# Reshaping a nanobody against a minor capsid protein

The starting design is a 121-residue nanobody that rests all three of its CDR loops on a largely helical face of its target, a minor capsid protein from Bacillota.

Target sequence: MKIKVDIKLNPTAIKAIQDAMIKSLHLTMEAMKTEINNMQVVPKEIGNLEESAVVGAENNKGFLSYNTPYARKLYYHPEYNFRQDKNPNAQGRWLDPFIHGDKKDWLTKTYGILLKQNSGGVIK

Starting nanobody: ELQLVESGGGLVQAGGSLTVSCAASGFSIEIYVMGWSRQAPGKERELVAGITGMGNINYADTVKGRFTISRDNAKNTLYLQMNSLKPEDTAMYYCARVKSINIKKPEYDYWGQGTQVTVSG

Predicted complex (target, then binder):
Amino acid sequence: MKIKVDIKLNPTAIKAIQDAMIKSLHLTMEAMKTEINNMQVVPKEIGNLEESAVVGAENNKGFLSYNTPYARKLYYHPEYNFRQDKNPNAQGRWLDPFIHGDKKDWLTKTYGILLKQNSGGVIK
Amino acid sequence: ELQLVESGGGLVQAGGSLTVSCAASGFSIEIYVMGWSRQAPGKERELVAGITGMGNINYADTVKGRFTISRDNAKNTLYLQMNSLKPEDTAMYYCARVKSINIKKPEYDYWGQGTQVTVSG
Repeated sequence: MKIKVDIKLNPTAIKAIQDAMIKSLHLTMEAMKTEINNMQVVPKEIGNLEESAVVGAENNKGFLSYNTPYARKLYYHPEYNFRQDKNPNAQGRWLDPFIHGDKKDWLTKTYGILLKQNSGGVIK
Repeated sequence: ELQLVESGGGLVQAGGSLTVSCAASGFSIEIYVMGWSRQAPGKERELVAGITGMGNINYADTVKGRFTISRDNAKNTLYLQMNSLKPEDTAMYYCARVKSINIKKPEYDYWGQGTQVTVSG
């Protein structure tokens, strides 16, 4: 399963600003992955699903992808009785707060902070 | 250059209160997992409180209900308010950037020089 976060980064900027945008997208997705892991919401037995997470930035979009054959099944079946001895908040649809919920604004804010830091002072 | 500078430590009597501060530079604490660790003489370093970029907080059982972690993102400063202090709280307190608020398996990226807290009586 792959979830994309579409953060629009299409200004007519010089190469250096474009590089800062891409770097900041990647770092934003790393921060998202870190927060998800700290929330202990990913279904976990030995950690394969959680460890399969890959983040990056392509085509001015950040992405997070889970690369196990069962990721989609667990994600779309929140009614399942998830074991909670490893991750106590294990649940389905663990990305929804970031896609549609109250954590989406946090992603936007985080990107803005990182872009300012990586822009060499161009963006204040 | 990344720096974490702790302050506010000192001598306080048992039952008293103290707030320690950590001024961060070189990165924004708002988007990272931050925490307070302590190390008493002869003991291993213990993560006592952590806060994620989104504001999720965890405490060690030994300090829960007595200590409060907080931050001021505009000042890029992390705080630990310590109430009902006991002699067992005597330790060097370190501000840290950490991978996780999991108290039992902390993984540290950076930490400061520390500030000494001594609880007498």

In CDR1, E30 pairs with the target's K109, while I31 lies against the target's T110, I113 and L114. In CDR2, T52, G53 and M54 gather around the target's E35. In CDR3, S100 and I101 hydrogen-bond to the target's N38. Numbering runs sequentially along each chain rather than following an antibody scheme.

Every structure and change in binding described here is computed, not measured in the lab. Each step mutates the incumbent, meaning the best design so far.

## CDR2 and the neighbouring CDR1 salt bridge

The first step combines T52H and M54S. The binder's T52 hydrogen-bonds to the target's E35 and touches N38, while its M54 lies against the target's E35, F98, K103 and W106. Will the pair let the binder engage the target more strongly? No, predicted binding is about as strong, and the starting design stays.

H52 gives up the bond to E35 but touches the target's M39, and S54 trades contact with F98 for hydrogen bonds to E35 and K103. Elsewhere, backbone bonds to W106 appear and the binder's S100 loses its bond to N38. These gains and losses may cancel.

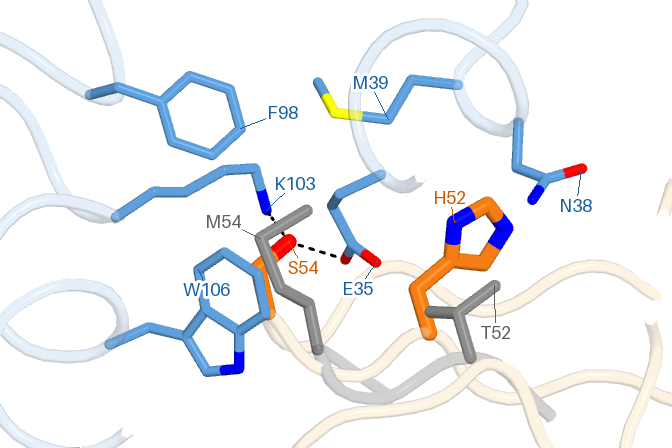
T52H and M54S near the target's E35, N38, K103 and W106, with old side chains in gray, new ones in orange and target residues in blue. Here and below, any dashes link polar atoms that lie close in one sampled model; the text goes by what most predictions agree on, which may be fewer bonds.

M54L changes only that methionine, whose neighbours include the target's aromatic F98 and W106. Does it do anything to binding at all? Yes, it strengthens predicted binding, and L54 is carried forward.

Leucine touches the same residues and keeps the backbone hydrogen bond to the target's E35, so the contacts alone don't explain the gain. Being less flexible than methionine, it may pay a smaller price to settle against the rings.

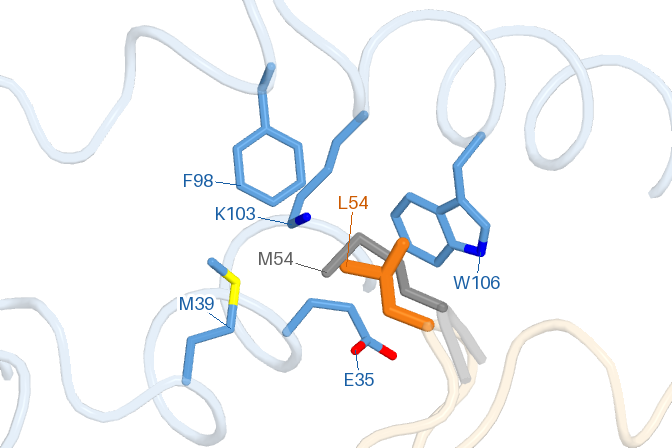
M54L among the target's E35, F98, K103 and W106.

E30Y replaces the CDR1 glutamate that forms a salt bridge with the target's K109 and leans on I113. What is its effect on binding? It is very unfavourable: modelled binding suffers badly.

Tyrosine lies against the target's W106, K109 and I113, and its backbone bonds to W106. The salt bridge is gone, however, and the added contact apparently cannot make up for it.

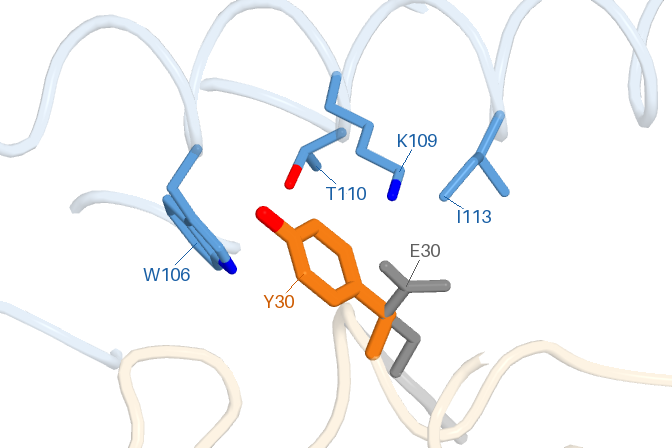
E30Y beside the target's W106, K109 and I113.

## Around the target's E35 and N38

Next come L54K, at the leucine beside the target's F98 and W106, and S100T, at the serine bonded to the target's N38. Will the binder now hold on more strongly? No, it is predicted to bind far less strongly.

The variant has no reliable placement on the target, so its contacts are unknown. A charge in a mostly hydrophobic spot is a plausible cause, though this step cannot separate the two mutations.

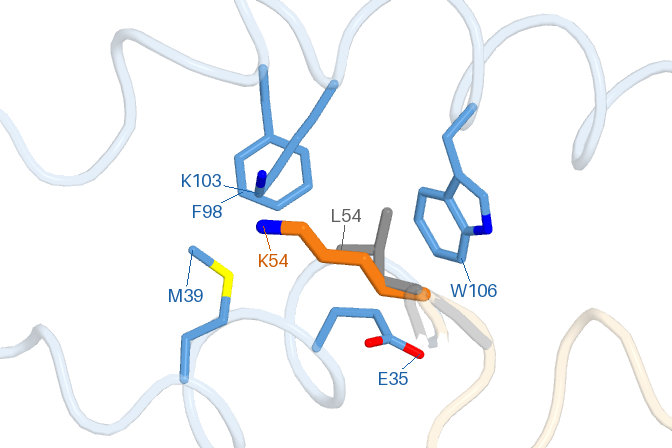
L54K laid onto the earlier design's pose, near the target's E35, F98, K103 and W106.

T52N and S100D replace two small hydroxyl side chains, bonded to the target's E35 and N38 respectively. Do they make any difference? Yes, they greatly weaken predicted binding.

No dependable bound arrangement emerges. Asparagine may not reproduce threonine's bonding geometry, and aspartate may be costly to shield from water, but either or both could be responsible.

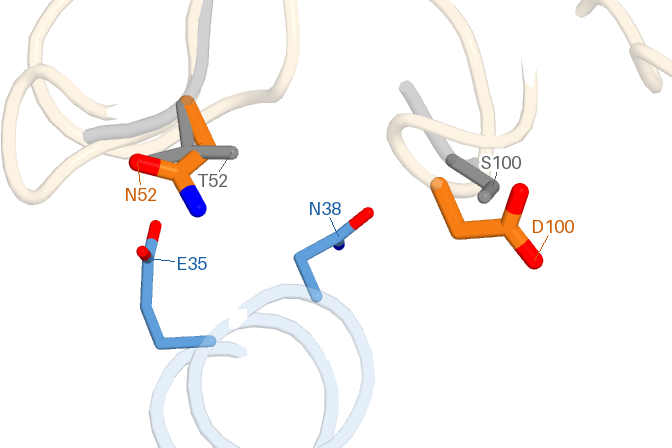
T52N and S100D laid onto the earlier design's pose, with the target's E35 and N38.

T52K alone puts a lysine where threonine meets the target's E35 and N38. How does binding respond? Very unfavourably, with a large predicted loss.

A positive charge near a glutamate sounds attractive, yet the modelled complex becomes uncertain. Lysine is probably too long to put its charge where the short threonine puts its hydroxyl.

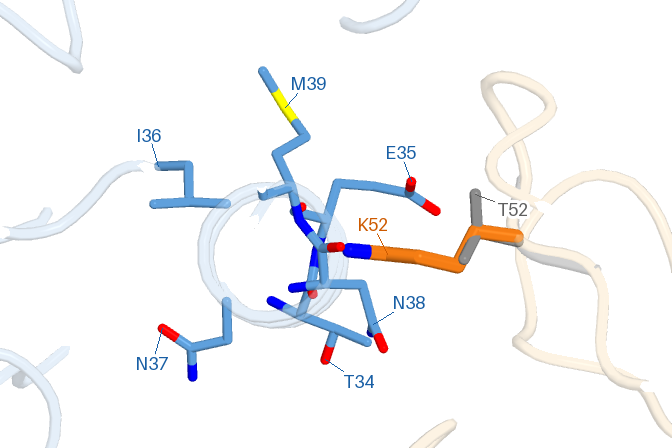
T52K laid onto the earlier design's pose, beside the target's T34 through M39.

G53L adds a side chain to the glycine whose backbone bonds to the target's E35. Will that tighten the grip? No, the expected grip is far weaker.

The binder can no longer be placed with confidence. Glycine takes little room and allows backbone angles that other residues resist, and the loop may need either property to approach E35.

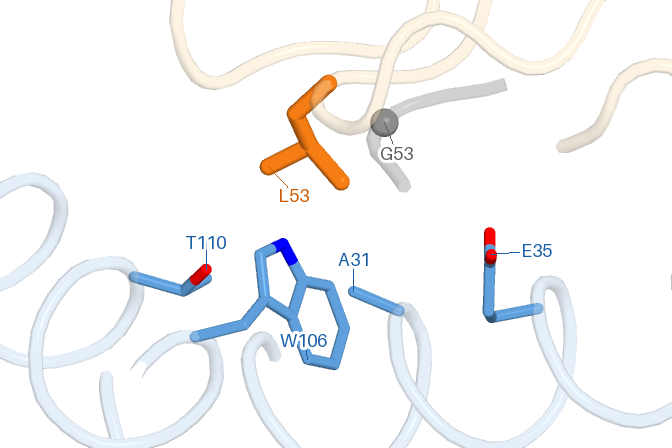
G53L with the target's A31, E35, W106 and T110.

T52R replaces the threonine bonded to the target's E35, while N56F replaces an asparagine that only grazes E35 and M39. Does this pair affect binding at all? Yes, computed binding weakens sharply.

There is no trustworthy pose to inspect. Arginine is long and positive like the lysine tried at position 52, which suggests the same difficulty, although the phenylalanine may contribute.

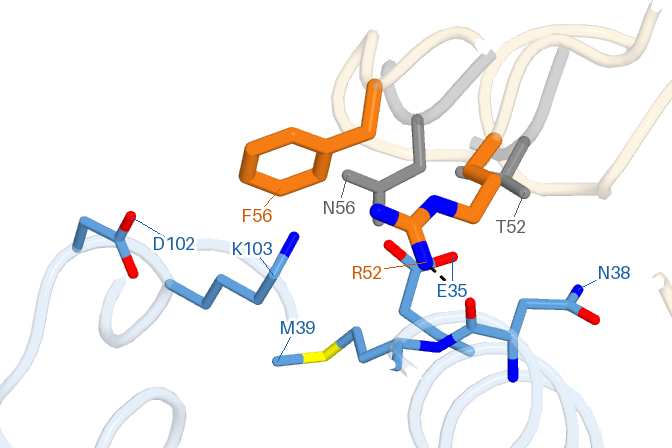
T52R and N56F near the target's E35, N38, M39 and K103.

L54N swaps the leucine against the target's F98 and W106 for a polar residue of similar size. What is the effect? It is strongly unfavourable, with predicted binding far below the incumbent's.

The binder's position is again unresolved. With size roughly unchanged, the loss of hydrophobic surface is the likely cause. Serine is tolerated here alongside T52H, so a polar residue can evidently get by in some settings, perhaps when it finds compensating hydrogen bonds.

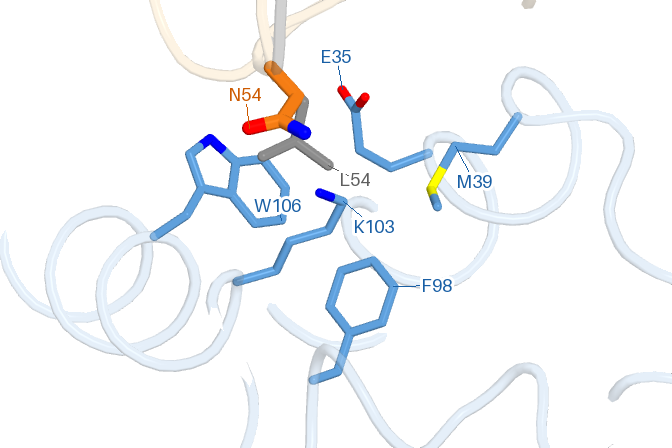
L54N laid onto the earlier design's pose, among the target's E35, F98, K103 and W106.

## CDR3 and the other loops along the N38 helix

K99R and I103T both lie in CDR3. The binder's K99 only brushes the target's T34 and N38, and the binder's I103 makes no lasting contact. Will these mutations let it engage more strongly? Yes, it is predicted to, and both join L54 in the incumbent.

R99 makes a backbone hydrogen bond to N38, while T103 still has no steady partner on the target. A subtle adjustment of the loop could explain the gain, but neither mutation can be credited alone.

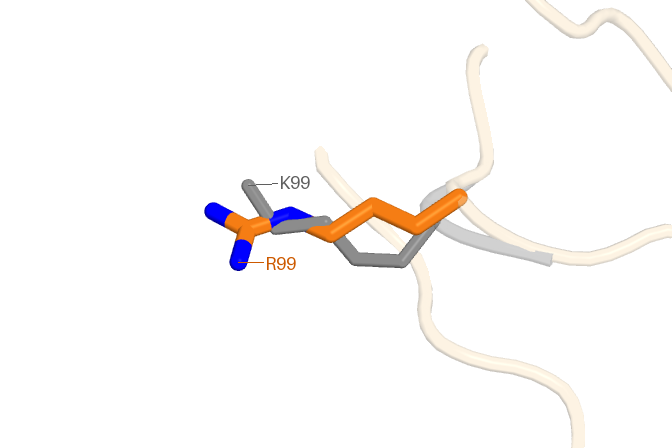
K99R, with no target residue close enough to be drawn.

G53Y and S100R enlarge two small residues: the glycine bonded to the target's E35, and a serine that now only skims the target's N38. Do they change binding? Yes, they weaken it severely in the prediction.

No convincing complex is found. The result echoes G53L and fits a lack of room at position 53, though the arginine could also be harmful.

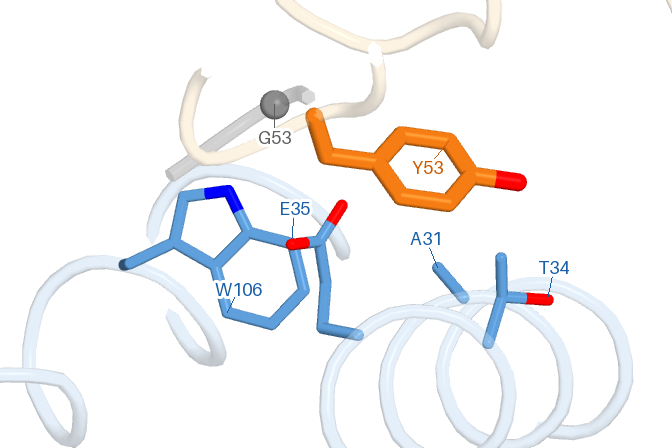
G53Y with the target's A31, T34, E35 and W106.

S100T now comes alone, adding a methyl group to that serine at the edge of the target's N38. How does binding fare? The effect is neutral: predicted binding is essentially unaltered, and the incumbent keeps S100.

T100 hydrogen-bonds to N38, and the binder's N102 picks up contacts with the target's N38 backbone and Q40, all without a clear benefit. This tolerance points toward L54K as the trouble in the earlier pair, although CDR3 has changed since then.

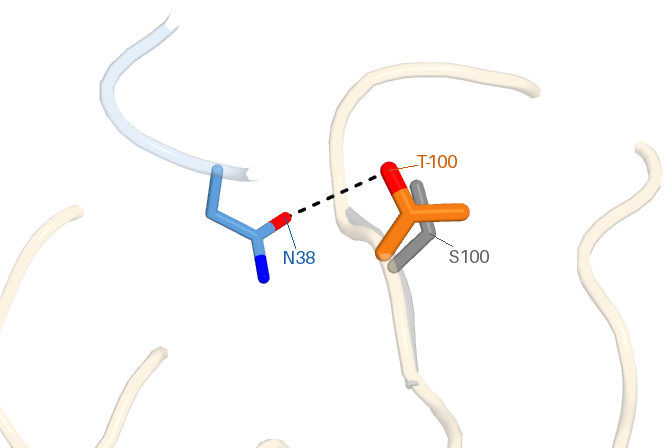
S100T beside the target's N38.

In CDR1, E30L replaces the salt-bridge partner of the target's K109, and V33L enlarges a valine in faint contact with the target's T34, E35 and N38. Will two leucines give stronger engagement? No, modelled engagement is far weaker.

The binder shifts. L30 lies on the target's T110, I113 and L114, and L33 on T34 and N38. The binder's I31 leaves T110 and I113 and meets the target's A31, while the binder's T52 loses its contact with N38. New backbone bonds form to the target's W106 and Q117. As with E30Y, the missing salt bridge is a suspect, but added bulk at position 33 could also drive the shift.

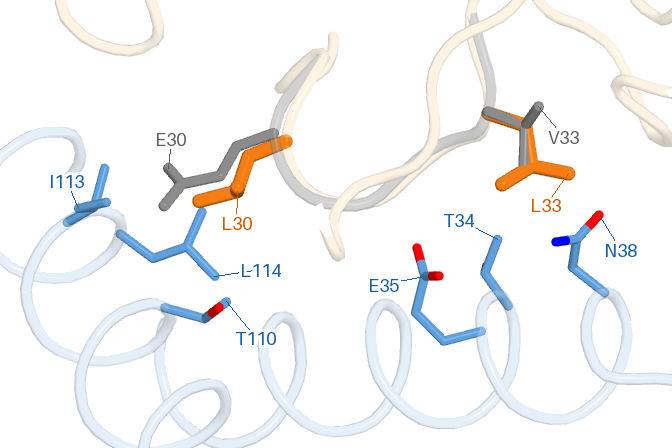
E30L and V33L, with the old binder laid onto the new pose, near the target's T34, N38, T110, I113 and L114.

I101H replaces a CDR3 isoleucine that rests against the target's N38 and bonds to it through the backbone. Does this do anything to binding? Yes, it weakens predicted binding.

Histidine keeps both interactions and adds a side-chain hydrogen bond to N38, so the contacts don't account for the loss. The new bond may not repay the cost of pulling a polar ring away from water.

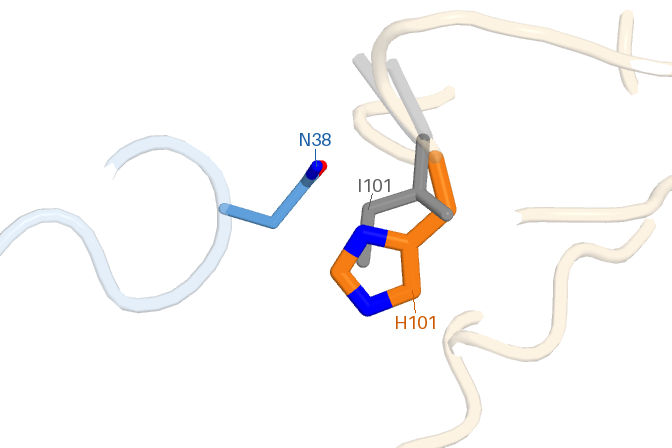
I101H beside the target's N38.

N56L replaces the CDR2 asparagine that, in the incumbent, just reaches the target's M39. What is its effect on binding? It is favourable: predicted binding improves, and L56 is kept.

Leucine settles against the target's N38 and M39. The binder's G53 also gains a backbone bond to the target's W106, and its N102 bonds to the N38 backbone and touches the target's Q40. A hydrophobic side chain probably suits the neighbouring methionine better than an amide does.

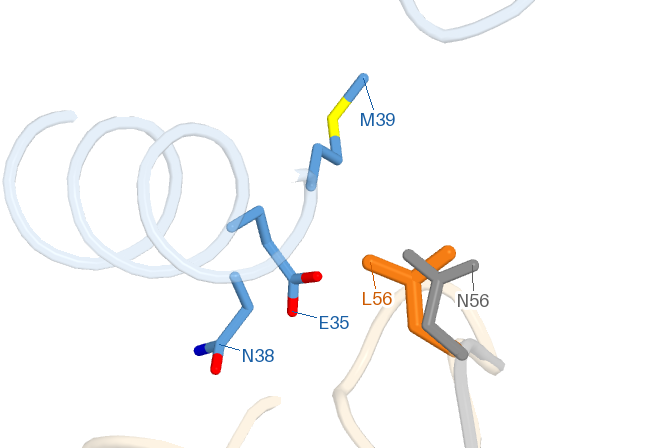
N56L with the target's E35, N38 and M39.

## What this target wants from a binder

The best design overall carries M54L, N56L, K99R and I103T. It is predicted to bind far better than the starting design, and its interface is modelled with confidence.

Final nanobody: ELQLVESGGGLVQAGGSLTVSCAASGFSIEIYVMGWSRQAPGKERELVAGITGLGLINYADTVKGRFTISRDNAKNTLYLQMNSLKPEDTAMYYCARVRSINTKKPEYDYWGQGTQVTVSG

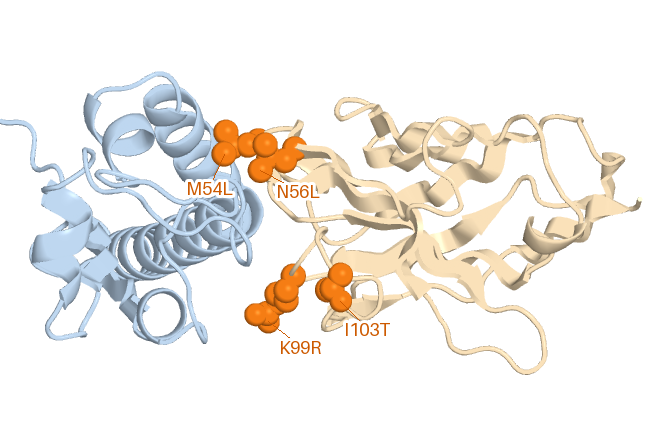
The whole final complex, with the target in pale blue, the binder in pale orange and the side chains that differ from the start as orange spheres.

In CDR1, the predictions favour a glutamate at position 30 to pair with the target's K109. Beside it, the hydrophobic I31 covers the target's T110, I113 and L114, though no substitution tests its importance.

In CDR2, they favour a small hydrogen-bonding threonine at 52 and glycine at 53, both facing the target's E35. Leucine is preferred at 54, against the target's F98 and W106, and at 56, against its N38 and M39.

CDR3 holds the target's N38 largely through backbone bonds from positions 99 and 101, helped by the binder's N102. Here the predictions favour R99 and T103 as a pair and isoleucine over histidine at 101, while accepting serine or threonine at 100.

They argue against removing the charge at 30, placing long positive side chains at 52, adding bulk at 53, or using asparagine and probably lysine at 54. Extra hydrogen bonds alone are a poor guide on this surface: the single mutations that improve predicted binding both put a leucine beside hydrophobic target residues while leaving the existing polar anchors in place.